Target, a PRC-barrel domain-containing protein from Erythrobacteraceae: MKIAKLAVAAAILAATPALANEQVVAGATVYGPQGNQVGTIVSVENGQAVLDTGKHKVPLGVEMYGQGETGPTITVTKDQLNGLVDAQLAEATAKRDAALTVGAEAMAADHAALGTILEIDGDNVIIARGGDETNKVTLLRGHFDATDHGLMARLTNAQIDAALAAQAQ

Starting design, a 77-residue minibinder: SRAEREAALAERLFRRMMELIDSESDAEFLRKAAELEALLRELEARAGELSETERRMIRFYRAVFDMVVAEWRARNQ

The site centred on a helical stretch of the target from Gln80 to Lys95, together with the loop from Thr73 to Val76, Met64, and Leu6 near the N-terminus. The binder initially faced it with Phe14, Met17, Met18 and Ile21 from helix 1, and with a strip of helix 3 beginning at Arg56. Every structure and outcome described here was predicted by computation, and none was measured. Each candidate carried one swap and was compared with the working design, the best sequence up to that point.

F14L, in helix 1, gave a poorer predicted binder than the starting design. Phe14 had rested against the target's Gln80 and Leu84, whereas the leucine variant could not be placed reliably. Leucine is hydrophobic but smaller, suggesting that the breadth of the aromatic ring mattered.

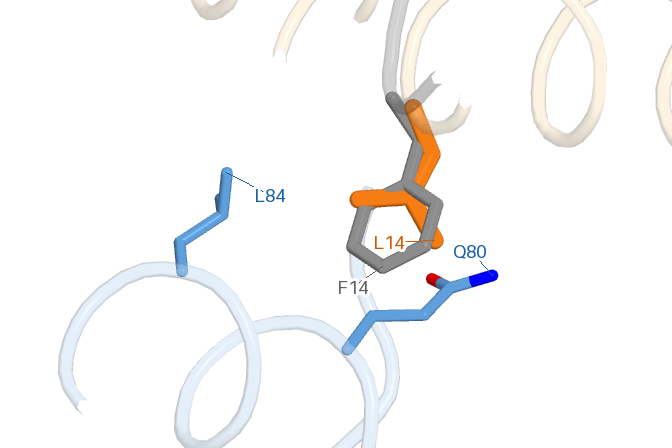
F14L beside target Gln80 and Leu84, with the old side chain gray, the new one orange and target residues blue. Each close-up shows one of several predicted models, with close polar atoms joined by dashes; the text counts only contacts that most of the models share.

A27E, in helix 2, performed about the same in silico and was not kept. Neither alanine nor glutamate made lasting contact with the target, although the binder's Met67 newly reached target Gln88.

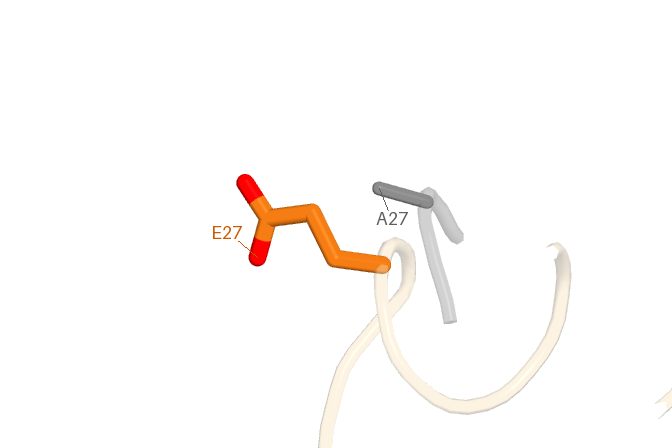
A27E, with no target residue near enough to draw.

The I21A candidate underperformed in silico. Ile21, in helix 1, had lain against the target's Ala87 and Gln88, and with alanine the binding geometry became uncertain. A lone methyl group probably could not span the gap to the target helix.

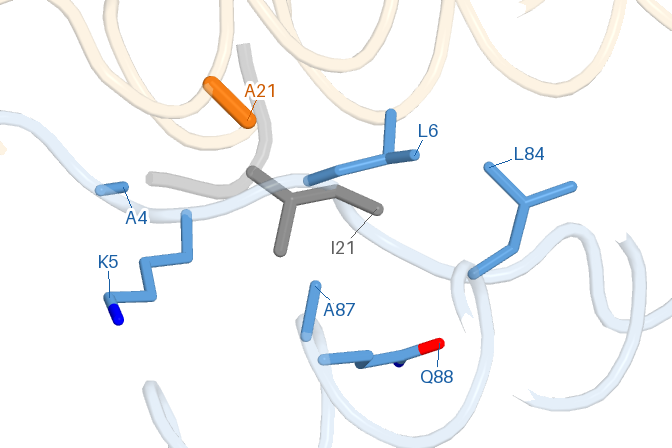
I21A with nearby target residues, including Leu84, Ala87 and Gln88.

M17A yielded a better predicted binder and became the working design. Met17, also in helix 1, had leaned on target Leu84, which alanine only grazed, while the binder's Phe60 gained contact with target Leu81. Removing a long, flexible side chain may have let its neighbours settle more favorably.

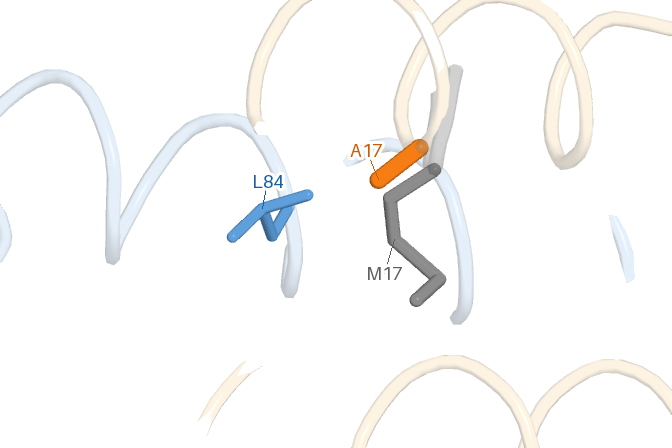
M17A next to target Leu84.

With F60Q, the candidate was a far poorer predicted binder. Phe60, in helix 3, had nestled among the target's Met64, Val76, Leu81 and Leu84, and the glutamine variant had no dependable docking position. A polar amide is ill suited to such nonpolar surroundings, where it would shed water with few hydrogen-bond partners in return.

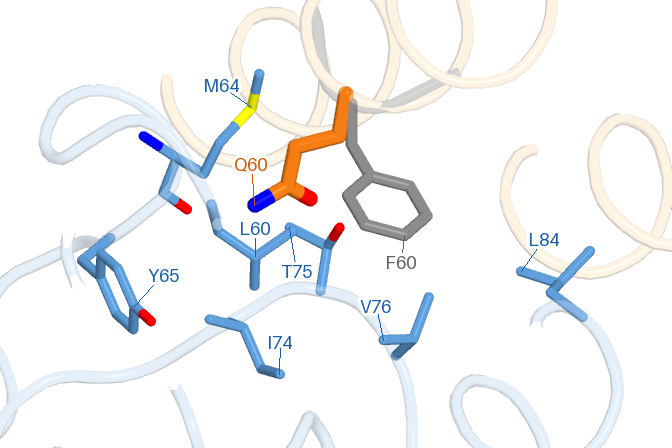
F60Q laid onto the earlier design's pose, among target residues including Met64, Val76 and Leu84.

F60A underperformed in silico by a wide margin. The ring that had occupied that hydrophobic patch was gone, and the complex could not be modelled with confidence. Since alanine is nonpolar, polarity alone could not explain both results, and the position appeared to need hydrophobic bulk.

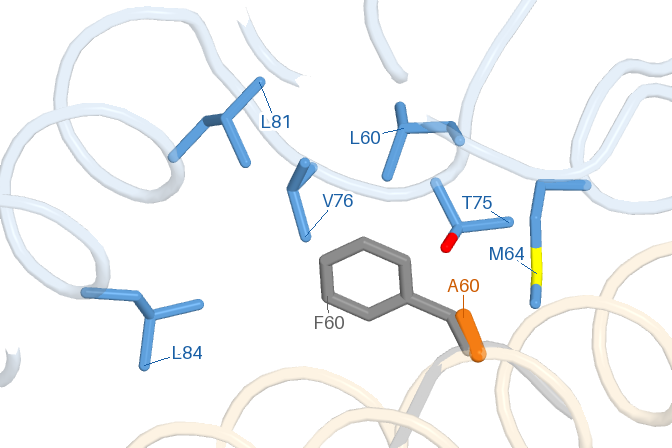
F60A laid onto the earlier design's pose, near target Met64, Val76, Leu81 and Leu84.

The M57I candidate outperformed the working design in silico and replaced it. Both side chains at this helix 3 position sat against target Thr75. Elsewhere, the binder's Arg56 lost target Gly66 and its Phe60 lost target Leu81, so the contacts did not explain the gain. The stiffer, branched isoleucine may simply have fitted the threonine better.

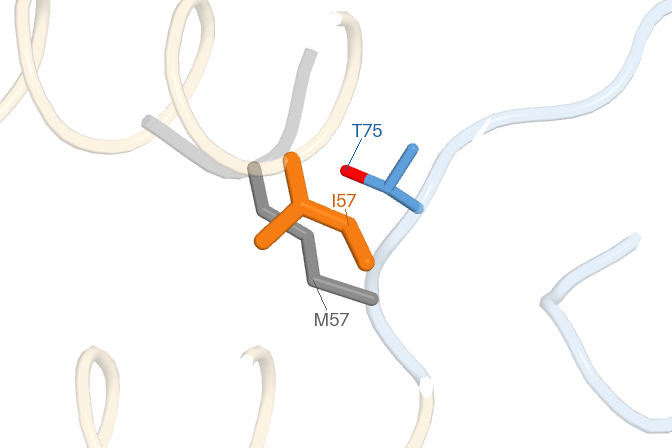
M57I against target Thr75.

E71Y left predicted binding essentially unchanged and was set aside. Glu71, in helix 3, had only brushed the target's Lys5 and Gln88. Tyrosine lay more fully against Gln88, and the binder's Ala63 met target Met64, but the added contact brought no evident benefit.

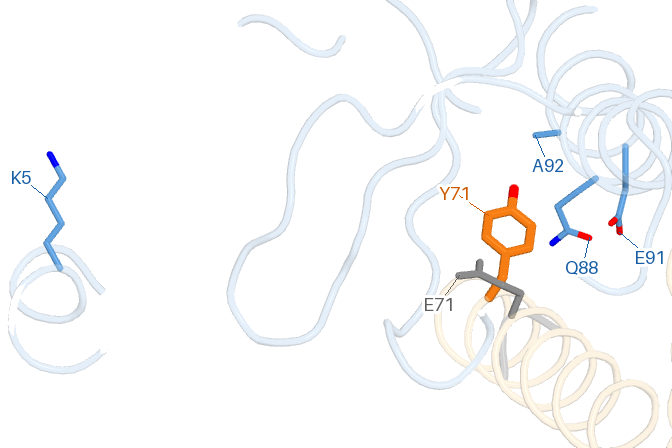
E71Y near target Lys5, Gln88, Glu91 and Ala92.

M67W produced a better predicted binder and was carried forward. Met67, in helix 3, had touched target Leu6, whereas tryptophan turned to Gln88 on the target's main helical stretch. The broad indole ring can lie flat along a glutamine side chain, and plausibly gave a firmer hold beside the rest of the interface.

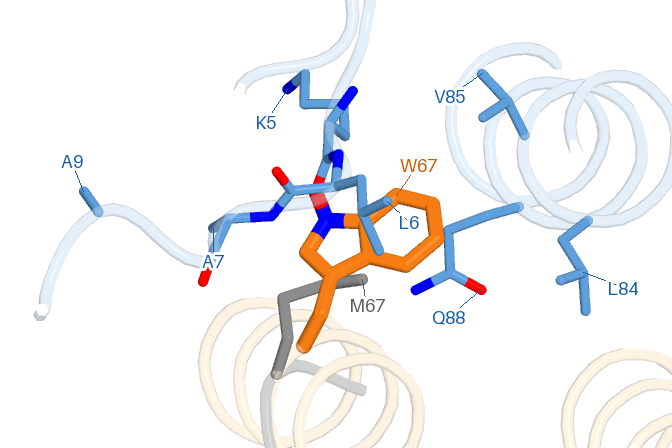
M67W with surrounding target residues, including Leu6, Leu84, Val85 and Gln88.

Y61F outperformed the working design in silico and was adopted. The ring at this helix 3 position stayed against target Val76 and lost only its hydroxyl. The binder's Trp67 extended to target Val85, while its Phe60 lost target Leu84. A hydroxyl is costly to bury without a partner, so the plain ring probably suited the valine better.

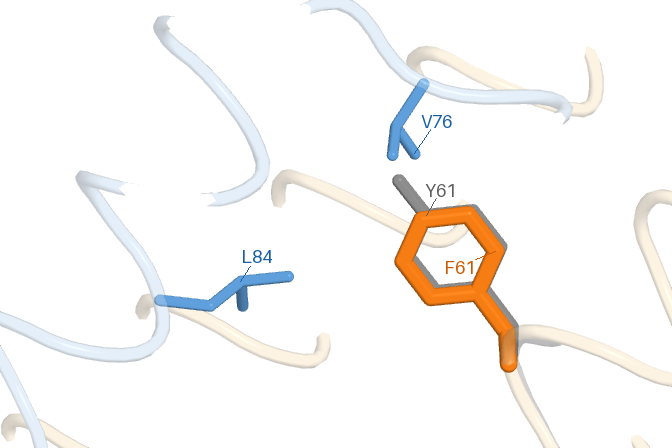
Y61F beside target Val76 and Leu84.

A10G was neither a better nor a poorer predicted binder, and alanine stayed. This helix 1 position had no persistent contact with the target in either form, and glycine's tendency to loosen helices carried no visible cost.

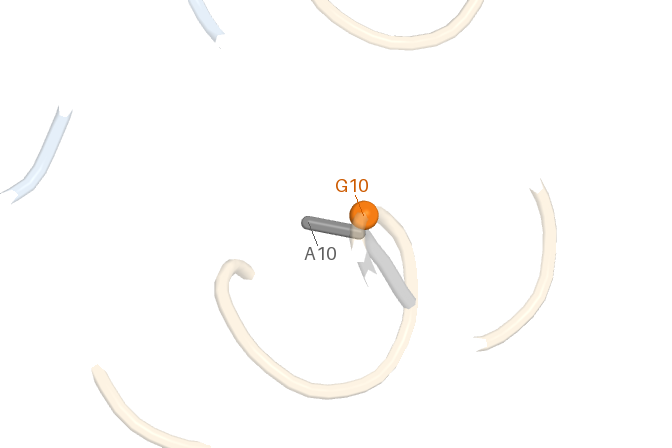
A10G, with no target residue within drawing range.

W72H made little difference in silico and was dropped. Neither ring at this helix 3 position engaged the target steadily. The binder's Arg75 gained a hydrogen bond to target Gln88 and its Gln77 reached target Asp148, without apparent advantage.

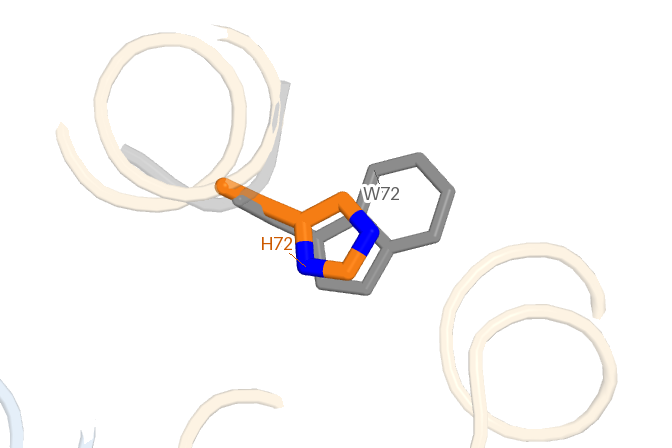
W72H, with no target residue close enough to show.

E19D gave a comparable predicted binder and was not retained. The swap shortened an acidic side chain in helix 1 while preserving its charge, and neither version held any regular contact with the target.

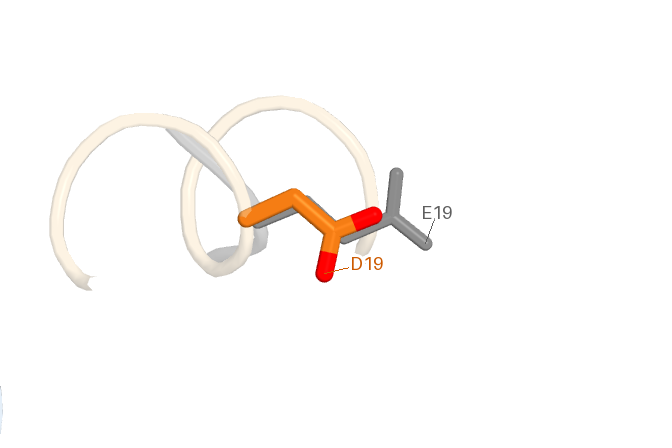
E19D, with no target residue near enough to appear.

The A7E candidate roughly matched the working design in silico and did not displace it. The binder's Ala7, early in helix 1, had stood clear of the target, and glutamate just skimmed target Gln34. Binder Gln77 also met target Asp148, but both contacts seemed too peripheral to matter.

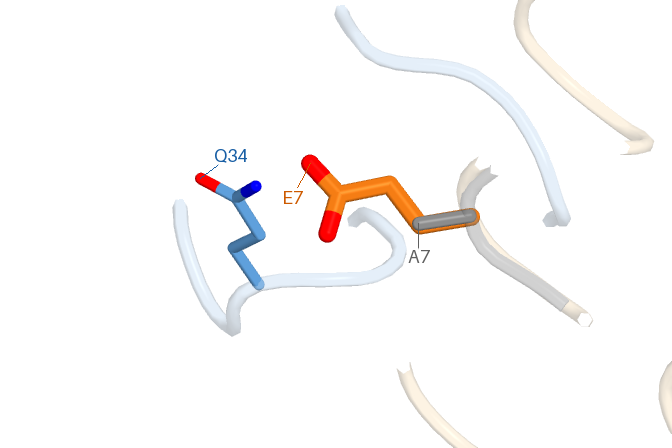
A7E near target Gln34.

R73H had no appreciable effect on predicted binding, so arginine remained. Both residues, late in helix 3, made only glancing contact with target Asp148. Arginine can pair with aspartate, but this one was evidently contributing little.

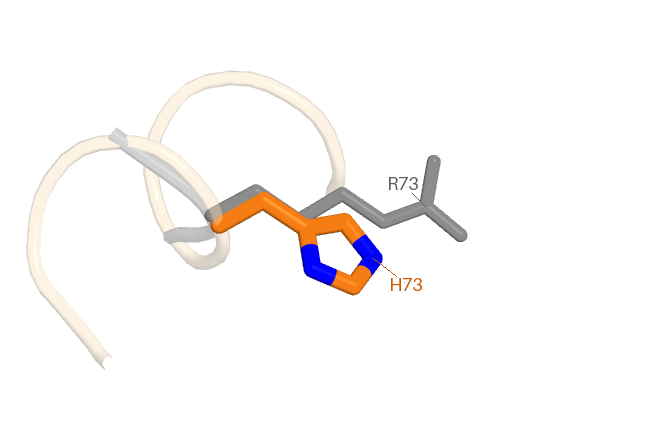
R73H, with no target residue drawn.

With E71K, performance in silico was about level, and the swap was not taken up. Lysine rested on target Gln88 as glutamate by then did, and the binder's Arg75 gained a hydrogen bond to that glutamine. Acidic, basic and aromatic residues had all been tolerated at position 71, suggesting little preference for charge beside this neutral partner.

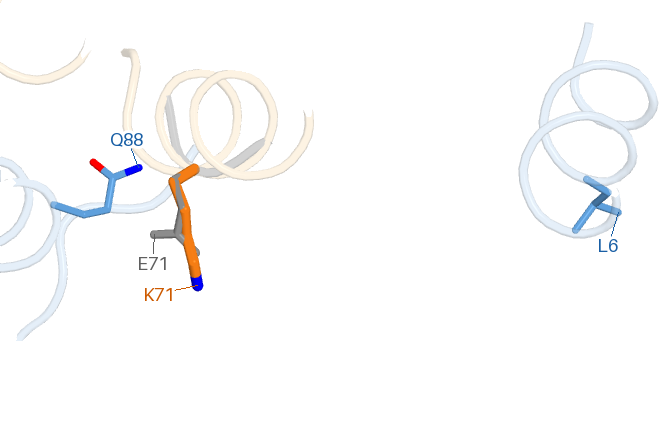
E71K near target Leu6 and Gln88.

F14K gave a much poorer predicted binder. The ring's contacts with target Gln80 and Leu84 gave way to a complex with no well-defined arrangement. As with leucine, the loss of the aromatic surface was the likely cause, perhaps compounded here by a charge next to Leu84.

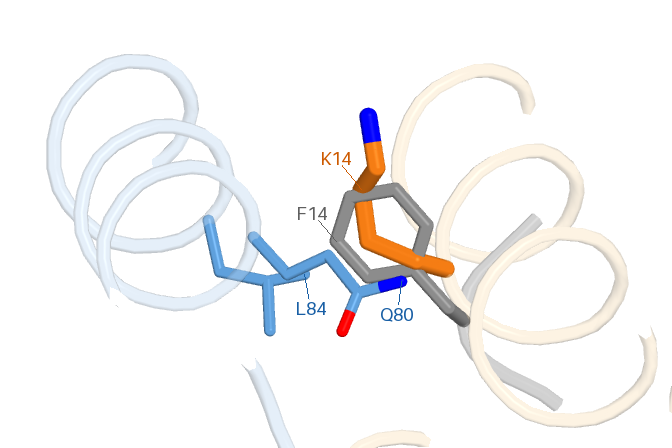
F14K beside target Gln80 and Leu84.

W67V underperformed heavily in silico. Trp67 had covered the target's Leu84, Val85 and Gln88, whereas valine met Ala7 and Ala11 of the target's N-terminal helix, and the binder's Glu71 lost Gln88. Tryptophan had thus done better than both methionine and valine, which suggested that size and reach counted here as well as hydrophobicity.

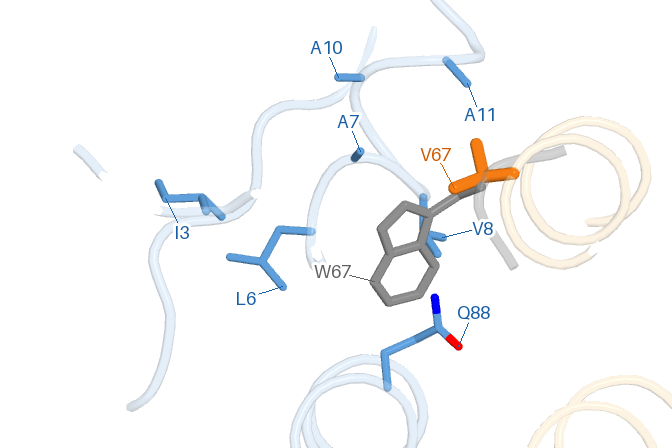
W67V with nearby target residues, including Ala7, Ala11 and Gln88.

The best design combined M17A, M57I, Y61F and M67W. It was a far better predicted binder than the starting design, with a confidently modelled interface.

Final design: SRAEREAALAERLFRRAMELIDSESDAEFLRKAAELEALLRELEARAGELSETERRIIRFFRAVFDWVVAEWRARNQ

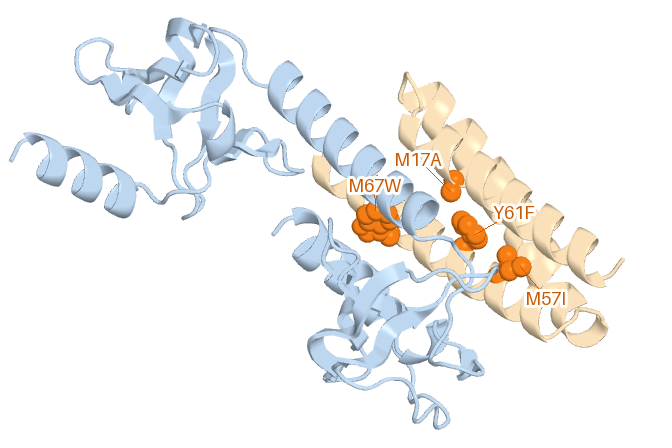
The whole final complex, with the target pale blue, the binder pale orange and side chains that differ from the start as orange spheres.

Overall, the predictions favored a largely hydrophobic binder face around the target's Leu84 and neighbouring Val76. They called for large rings at three binder positions: Phe14 against Gln80 and Leu84, Phe60 against Met64 and Val76, and Trp67 across Leu84, Val85 and Gln88. Branched aliphatic side chains suited position 21, against Leu84, Ala87 and Gln88, and position 57, against Thr75. Phenylalanine was preferred to tyrosine at 61, and alanine to methionine at 17.

The final model also placed binder Met18 on the target helix, with a hydrogen bond from binder Arg56 to target Thr73 and a salt bridge from binder Asp26 to target Lys95, though none of these positions was varied. Swaps at binder positions 7, 10, 19, 27, 71, 72 and 73 offered no clear gain. The changes to avoid, according to the predictions, were smaller side chains at 14, 21, 60 or 67, and polar or charged replacements for Phe14 or Phe60.